# Mutating a minibinder against a SocA-like Panacea domain

A surface that mixes greasy side chains with charged ones poses a double problem: a binder must cover the first without stranding the second away from water or a polar partner. Such a site lay on an antitoxin SocA-like Panacea domain-containing protein from Clostridia, approached here with a 69-residue minibinder.

Target sequence, possibly a single domain: MKLEALIAYLADKTVIRGKKALQKLVYFCTEIGVPVYASFRMHIYGPYSNEVAEELSEAITKEIIKLSYDGFSFTKGNTCQKYIDEHKQDIDAYRAKIDRVLDTFGKLSPLDLELYATVHFIATALQEAYGNVDEQKVIAEVYRAKGGKFTFSQIKQAYDNLITWGWLIKH

Starting binder: MELDESGLSGFARIILRQAEENAGKSRLYYVDKNGIHEAADLEEIVEVLRREPQVFMVESPEELEDARR

Predicted starting complex, target first:
């Protein structure tokens, strides 16, 4: 599935509340198994993909999305429906997964998206590197990484929600 | 290349792996609370990671500006 198709579908379903919000929505799409080419690394505002950043710039040029009057948010552009129609088969194949991302994260603020994506990324990375890693260790590492931007309580709530919602698996 | 990773947190080791990927492809840019800096080598990145809790790797200064938006 092409990133342009995913961006078009997301913009058709919701107002994208900035570049950071788009990055996190695509991150969760890749994590639930939507097969787009996007490699994520930990950045200052959570997981970030150069591929998503480049495609966002191209999507604006192609008028798939447009910058809102507020200079920050993105809405569907004049060609959005054209790209949805051109990619209908791929979108239909992964619609349920994309819709689950939208249902879970689509209305969160950019700050909440940063929190949830950061917790998810660090938890996943630590588990991959060290095996089963307990909740307290994940919370401590996220707190350290974010320099106290989020409280221990906020991080714990995000971690517990990701477990409850089935985005993280407790072992 | 043998790096002394003793004392690095789990997060610091995640960032170090990203730095190792960058070392083969680009200059070593890192970002802390004071802005963007260039490291001479991976040993400098390890030393930064020992003393700074919030360090992130970027491939270019342009990447940092895009991430802030």
């Amino acid at each position: 599935m092409k990133l342009e198709a995913l961006i078009a579908y997301l913009a058709d379903k919701t107002v994208i509340r900035g570049k950071k919000a788009l990055q996190k929505l695509v991150y969760f799409c890749t994590e639930i198994g939507v097969p787009v080419y996007a490699s994520f690394r930990m950045h200052i505002y959570g997981p970030y993909s150069n591929e998503v950043a480049e495609e966002l710039s191209e999507a604006i040029t192609k008028e798939i999305i447009k910058l809102s009057y507020d200079g920050f948010s993105f809405t569907k552009g004049n060609t959005c429906q054209k790209y949805i129609d051109e990619h209908k088969q791929d979108i239909d194949a992964y619609r349920a997964k994309i819709d689950r991302v939208l249902d879970t994260f689509g209305k969160l603020s950019p700050l909440d998206l940063e929190l949830y994506a950061t917790v998810h990324f660090i938890a996943t990375a630590l588990q991959e590197a060290y095996g089963n890693v307990d909740e307290q260790k994940v919370i401590a590492e996220v707190y350290r990484a974010k320099g106290g931007k989020f409280t221990f309580s906020q991080i714990k709530q995000a971690y517990d929600n990701l477990i409850t919602w089935g985005w993280l698996i407790k072992h | 290349m043998e790096l002394d990773e003793s004392g690095l947190s789990g997060f610091a080791r995640i960032i170090l792996r990203q730095a190792e990927e960058n070392a083969g492809k680009s200059r070593l840019y890192y970002v802390d609370k004071n802005g963007i800096h260039e490291a001479a080598d991976l040993e400098e990145i390890v030393e930064v990671l020992r003393r700074e809790p919030q360090v992130f790797m970027v491939e270019s200064p342009e990447e940092l500006e895009d991430a802030r938006r």

Nothing was measured; all structures and effects on binding were computed predictions.

The binder's first helix lay against the target's Ile122, Ala125, Leu126 and Glu141. Its third strand met a target strand around Met42 and His43, and its last helix reached the target's Tyr48 and Asn50. Each candidate was made from, and compared with, the reference: the best design so far, initially the starting binder.

## N22Q, R68E and R69F

Built with N22Q, R68E and R69F, the first candidate was predicted to bind about as well as the reference and was set aside. Binder Phe69 removed a positive charge beside the target's Lys19, packed against Lys19 and Phe72, and formed a backbone hydrogen bond with Lys20. However, binder residues 22 and 66 lost hydrogen bonds to the target's Arg41 and Tyr48, respectively. Gains and losses may have cancelled.

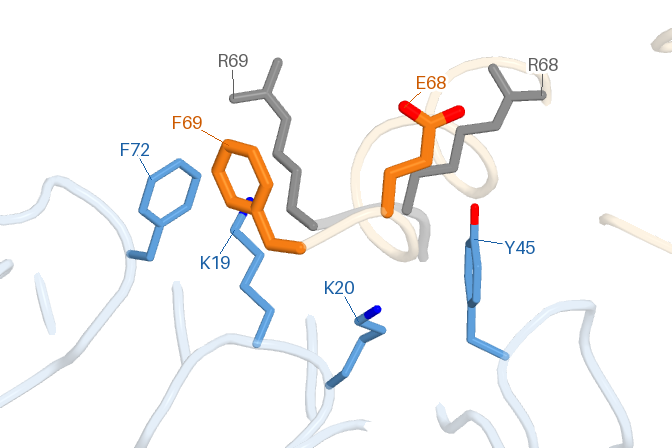
R69F and R68E near target Lys19, Lys20, Tyr45 and Phe72, with old side chains gray, new ones orange and target residues blue. In every panel, a dashed line is a polar contact in that particular model; the text goes by what most predictions agree on, which may be fewer bonds.

## P53M, E63H and R69F

Weaker binding was computed for P53M, E63H and R69F. Binder Met53 gained packing against the target's Arg144, but His63 kept only Asn50 of the target partners Glu63 had held, losing Arg41, His43 and Tyr48. A mostly neutral ring cannot replace a carboxylate in a salt bridge, which may have contributed.

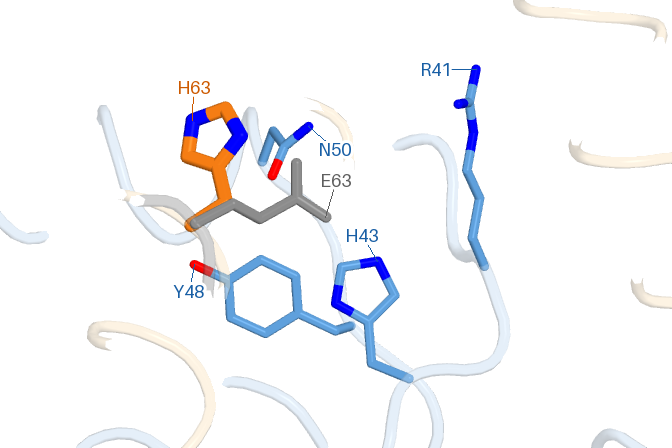
E63H beside target Arg41, His43, Tyr48 and Asn50.

## D66N

With D66N, modelled binding rose, and this candidate became the reference. Binder Asp66 had formed a salt bridge with the target's Lys19 and a hydrogen bond with Tyr48; neutral Asn66 only grazed Tyr48. Binder Arg69 also ceased to crowd the like-charged Lys19. That relief may have helped, since the lost bonds could hardly explain a gain.

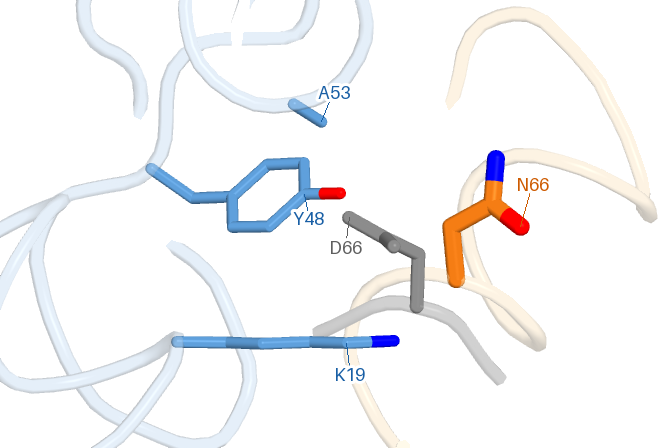
D66N near target Lys19 and Tyr48.

## Q18V, E59I and R68L

For Q18V, E59I and R68L, the predicted verdict was strongly unfavorable, and no reliable bound arrangement emerged. Binder Gln18 had hydrogen-bonded to the backbone of the target's Met42, and Glu59 had paired with Arg41. Hydrocarbon side chains could supply neither interaction, a plausible cost.

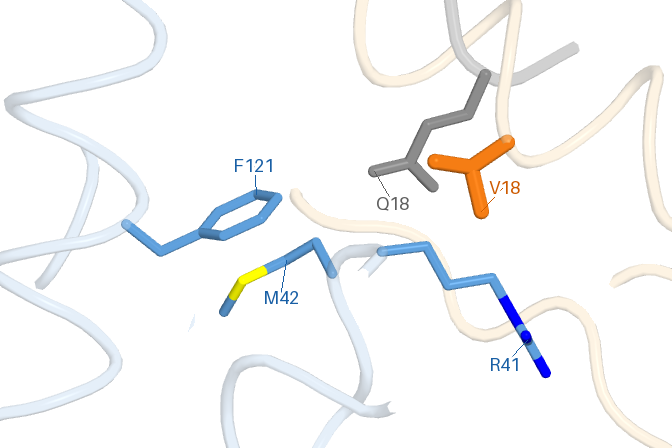
Q18V near target Arg41, Met42 and Phe121.

## Q54E, E63D and R69P

Applying Q54E, E63D and R69P lowered the expected binding. Binder Glu54 exchanged a hydrogen bond to the target's Ala145 backbone for one to Gly148, and Pro69 met the target's Tyr45. Binder Asp63 kept its charge but lost its hydrogen bonds to the target's His43 and Asn50, suggesting that reach mattered there.

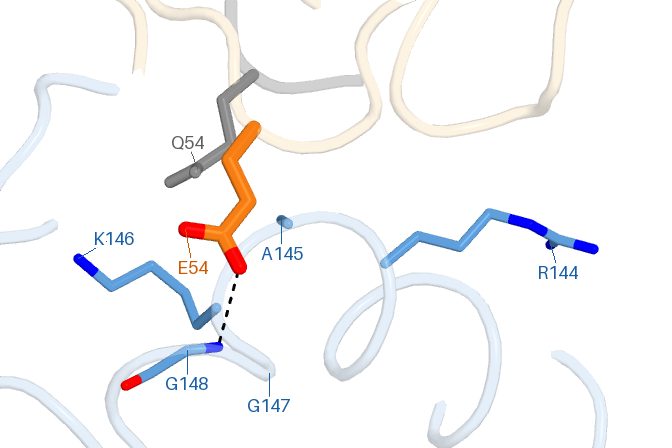
Q54E beside the target stretch from Arg144 to Gly148.

## V58Y

The V58Y candidate fell far short of the reference in predicted binding. Like valine, binder Tyr58 packed against the target's His43. Elsewhere, the binder gained contacts around its first helix while Gln54 lost its bond to the target's Ala145. The larger ring may have shifted the binder, though the contacts did not explain so large a decline.

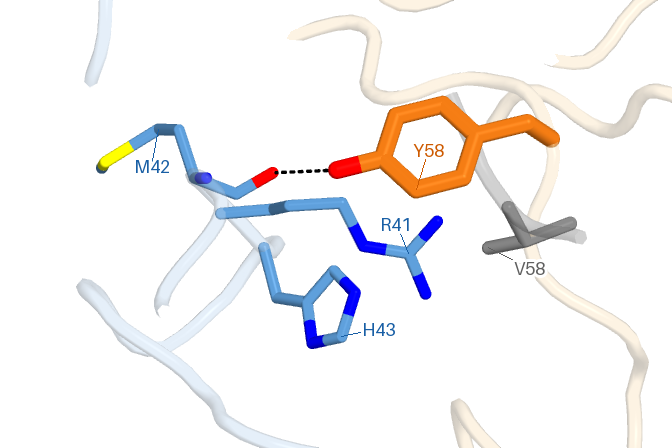
V58Y near target Arg41, Met42 and His43.

## Y29F

The Y29F variant was modelled as a weaker binder than the reference. Neither ring on the binder's first strand made steady contact with the target, so any cost of removing the hydroxyl was presumably indirect.

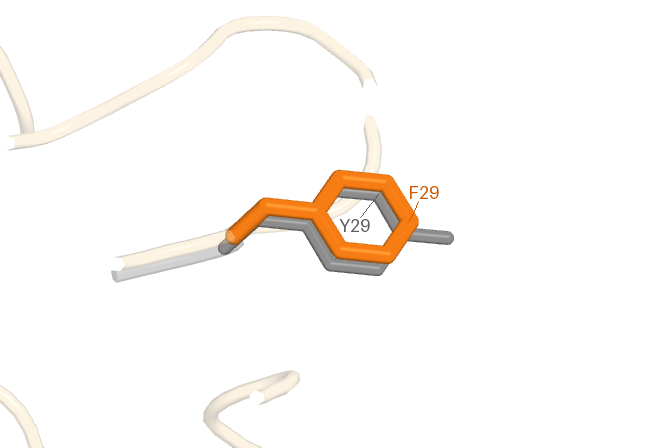
Y29F, with no target residue close enough to draw.

## S9D, R13I and L64R

Much weaker binding was computed for S9D, R13I and L64R, with no dependable placement on the target. Binder Ser9 had lain near the target's Glu141, Arg13 had bonded to Tyr130, and Leu64 had covered Ile44. An acid beside an acid, or a charge against a hydrocarbon, could each have been costly.

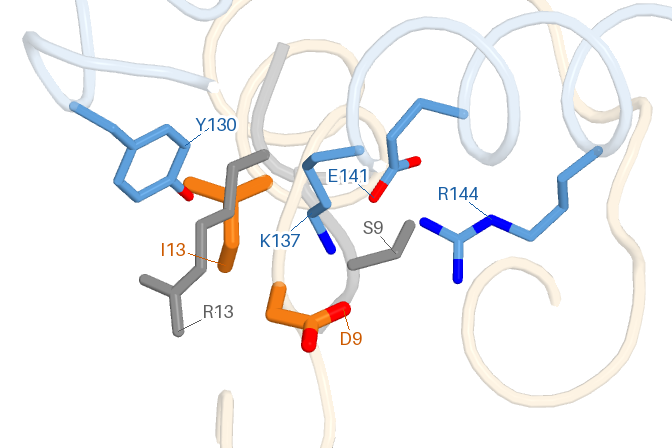
S9D and R13I near target Tyr130, Lys137, Glu141 and Arg144.

## V58S

With V58S, modelled binding dropped sharply. Small, polar Ser58 gave up valine's packing against the target's His43. Binder Gln18 also lost the target's Arg41 and Met42, and Glu63 lost its hydrogen bond to His43. Residue 58 may therefore have helped seat the neighboring polar groups.

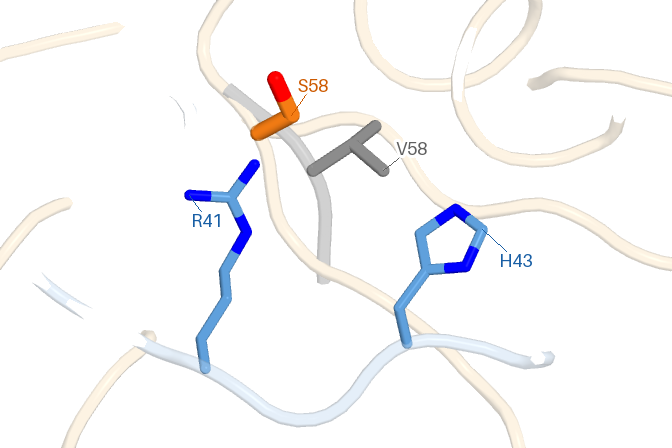
V58S near target Arg41 and His43.

## F11L, Q18E and M57P

The predicted verdict on F11L, Q18E and M57P was strongly unfavorable. Binder Glu18 kept glutamine's contacts, but Leu11 lost the target's Met42 and Ala145 while retaining Ile122, suggesting that it underfilled the ring's space. Proline at binder position 57 also removed a backbone hydrogen-bond donor from a strand.

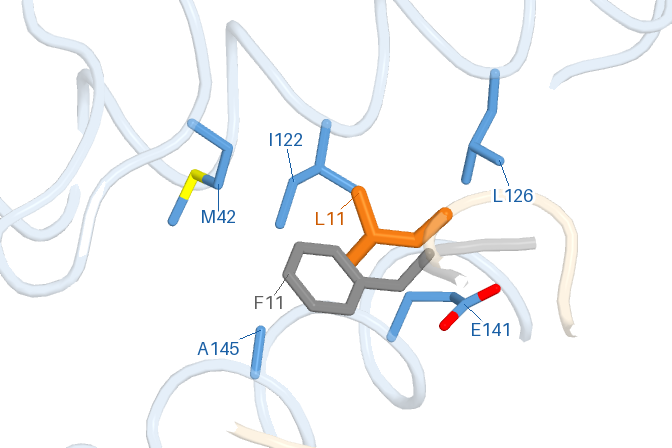
F11L among target Met42, Ile122, Leu126, Glu141 and Ala145.

## S9H, F56Y and E63H

Introducing S9H, F56Y and E63H reduced the expected binding. Binder His9 bonded to the target's Glu141, while Tyr56 preserved the ring's packing and added a hydrogen bond to the target's Ala145 backbone. Binder His63, however, lost the target's His43. New hydrogen bonds did not guarantee a better prediction.

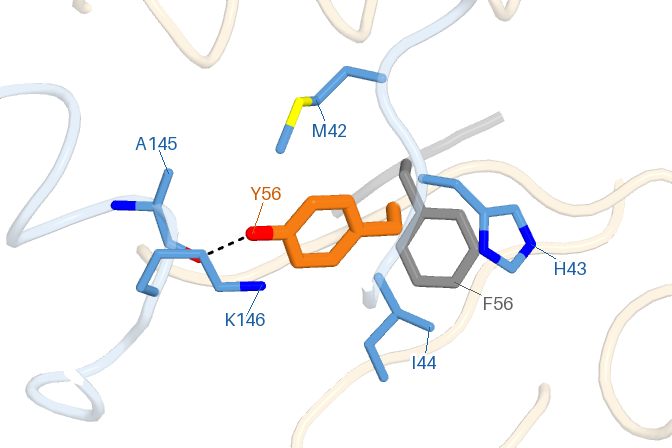
F56Y near target Met42, His43, Ile44, Ala145 and Lys146.

## V58A, E59L and E63L

Together, V58A, E59L and E63L greatly underperformed the reference in the prediction, leaving the complex without a trustworthy structure. They shrank a binder side chain resting on the target's His43 and removed carboxylates serving Arg41, His43 and Asn50. This polar patch was probably ill suited to leucines.

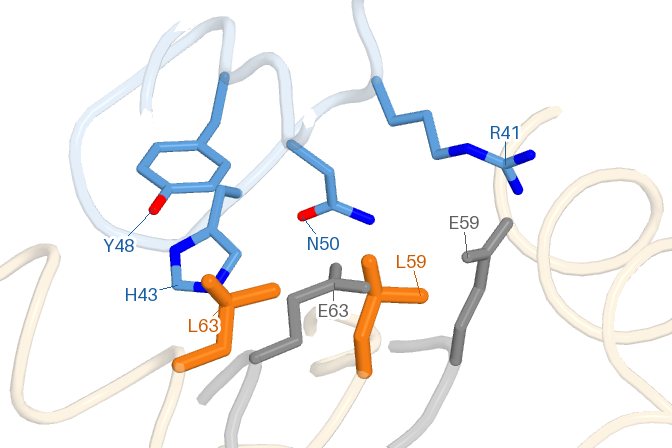
E63L and E59L near target Arg41, His43, Tyr48 and Asn50.

## Q18E, M57P and E59F

Built with Q18E, M57P and E59F, the next candidate was predicted to be the weaker binder. Binder Glu18 took over the salt bridge to the target's Arg41 as Phe59 packed against that residue. Yet Glu18 lost the target's Met42 backbone, and binder Glu63 lost His43. Preserving the charge pair was apparently insufficient.

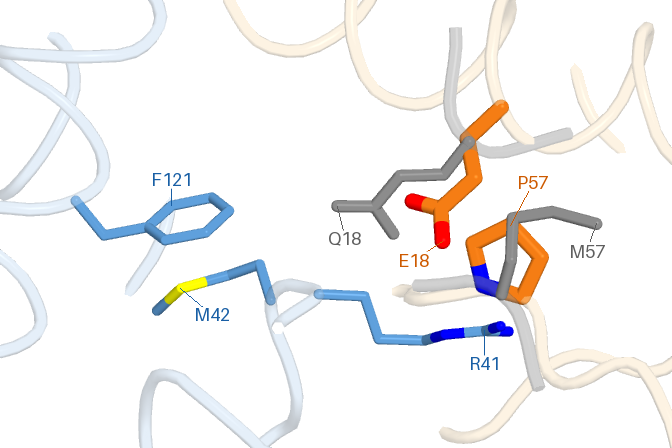
Q18E and M57P near target Arg41, Met42 and Phe121.

## F56L

Far weaker binding was computed for F56L, and no convincing bound position was found. Binder Phe56 had spanned the target's Met42, His43 and Ile44. Since leucine is also hydrophobic, this single mutation pointed to a need for the broad, flat aromatic face.

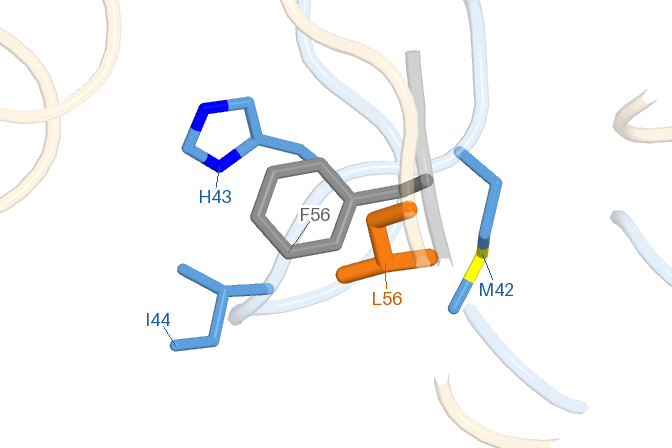
F56L near target Met42, His43 and Ile44.

## R13I

With R13I alone, modelled binding held roughly steady, and the reference stayed. Binder Ile13 merely brushed the target's Tyr130, losing arginine's hydrogen bond and packing. That contact thus seemed dispensable, and R13I was unlikely to be the sole cause of the earlier decline with S9D and L64R.

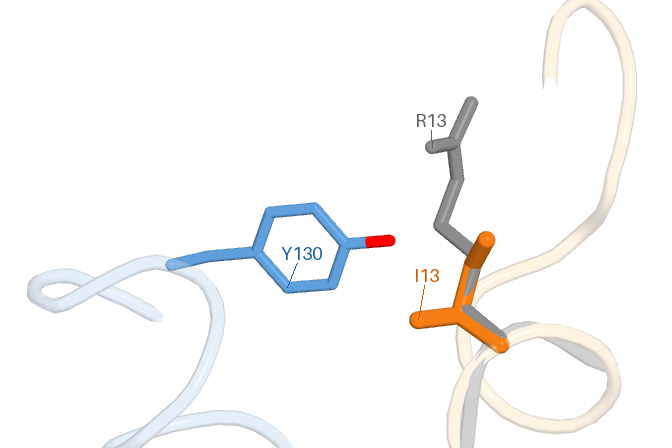
R13I beside target Tyr130.

## N22Q, P53D and A67S

For N22Q, P53D and A67S, the predicted verdict was favorable, and all three entered the reference. Binder Gln22 remained marginal at the target's Arg41, while Ser67 kept packing against Tyr48, now joined by Glu63. Binder Asp53 placed a negative charge against the target's Arg144, a plausible benefit that this combination could not isolate.

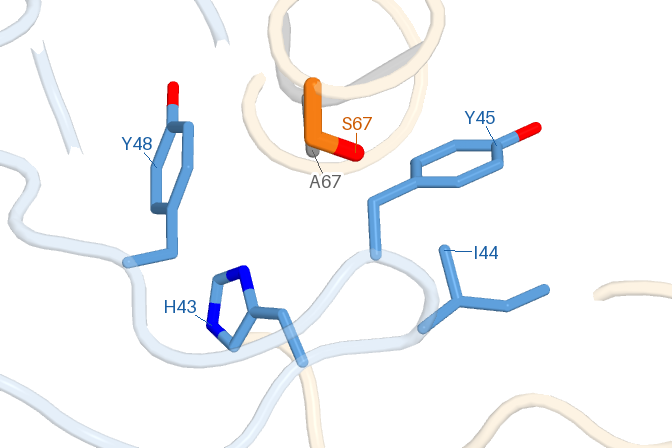
A67S near target His43, Ile44, Tyr45 and Tyr48.

## E5L, R17K and S67A

Applying E5L, R17K and S67A left the expected binding about level, and they were not retained. Binder positions 5 and 17 had no lasting target contacts before or after. Binder Ala67 met the target's Tyr48 as serine had, suggesting that the hydroxyl contributed little.

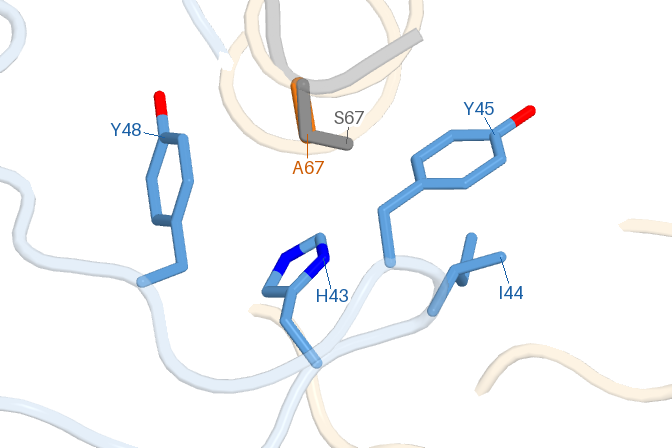
S67A near target His43, Ile44, Tyr45 and Tyr48.

## G10P, V31L and D53T

The G10P, V31L and D53T candidate trailed the reference in predicted binding. Binder Leu31 gained packing against the target's Ile44, but Thr53 removed the charge beside Arg144. Binder Pro10, lacking an amide hydrogen, lost glycine's backbone bond to the target's Glu141. Either loss could have outweighed the packing.

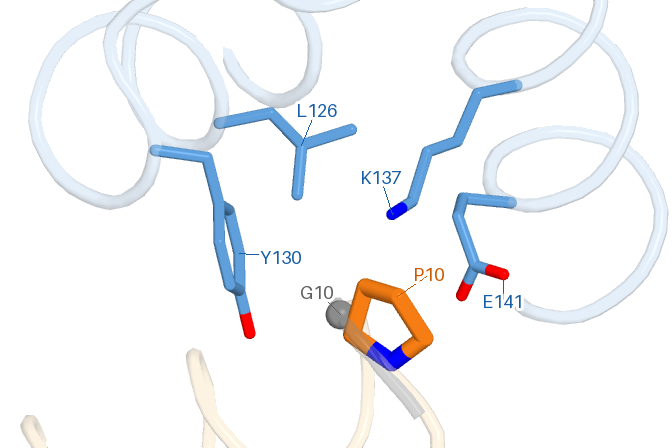
G10P near target Leu126, Tyr130, Lys137 and Glu141.

## R27P, V58Y and E59Q

Built with R27P, V58Y and E59Q, this candidate was predicted to be the stronger binder and became the reference. Binder position 27 stayed clear of the target. Binder Gln59 surrendered the salt bridge to the target's Arg41 but kept a hydrogen bond to Asn50. Where Val58 had by now lacked steady contact, Tyr58 packed against the target's His43 and Ile44 and bonded to the Ile44 backbone. V58Y alone had fared badly in an earlier reference, without those Ile44 contacts, so its value apparently depended on the surrounding sequence.

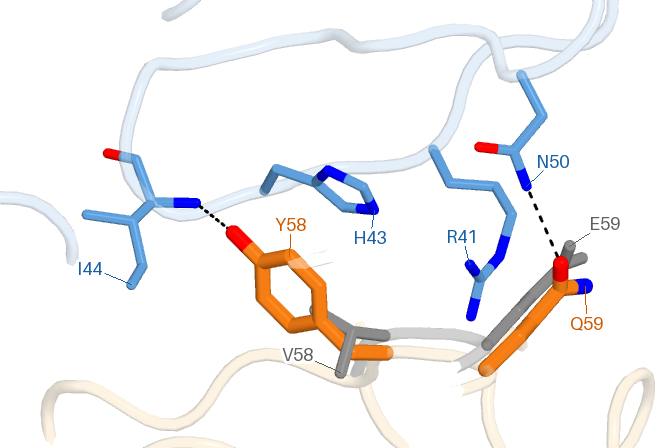
E59Q and V58Y near target Arg41, His43, Ile44 and Asn50.

## The resulting binder and its site

The best design carried N22Q, R27P, P53D, V58Y, E59Q, D66N and A67S. It was predicted to bind far better than the start, with a confidently modelled interface.

Final binder: MELDESGLSGFARIILRQAEEQAGKSPLYYVDKNGIHEAADLEEIVEVLRREDQVFMYQSPEELENSRR

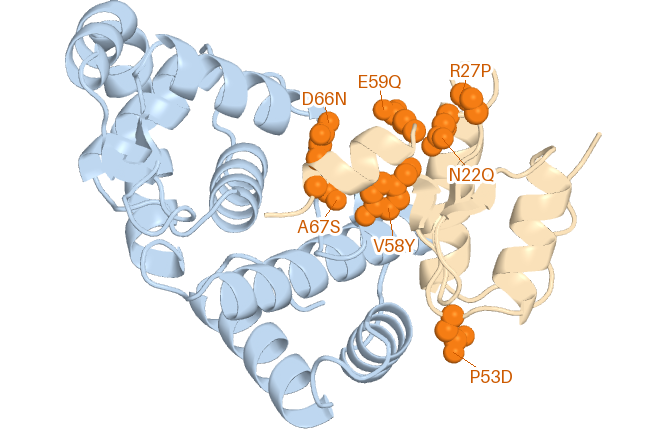
The final complex, with the target pale blue, the binder pale orange and mutated side chains as orange spheres.

The predictions favored an aromatic core in the binder: Phe56 across the target's Met42, His43 and Ile44, and, less directly tested, Phe11 against Met42, Ile122 and Ala145. Binder Ile14 extended this hydrophobic cover to the target's Ala125 and Leu126. Tyrosine suited binder position 58 only in the setting where it also reached the target's Ile44.

Around this core, the favored design used polar groups of suitable reach. Binder Glu63 engaged the target's Arg41, His43 and Asn50, Asp53 formed a salt bridge with Arg144, and Gln18 and Gln54 bonded to the target backbone. The binder's backbone at positions 10 and 11 met the target's Glu141. Neutral amides served at binder positions 59 and 66, so not every available salt bridge was needed.

The predictions argued against leucine at binder position 56, serine at 58 and loss of the Tyr29 hydroxyl. More tentatively, because these mutations came in groups, they discouraged replacing Glu63, putting proline at 10 or 57, and facing the target's Arg41 and Asn50 with hydrophobic side chains.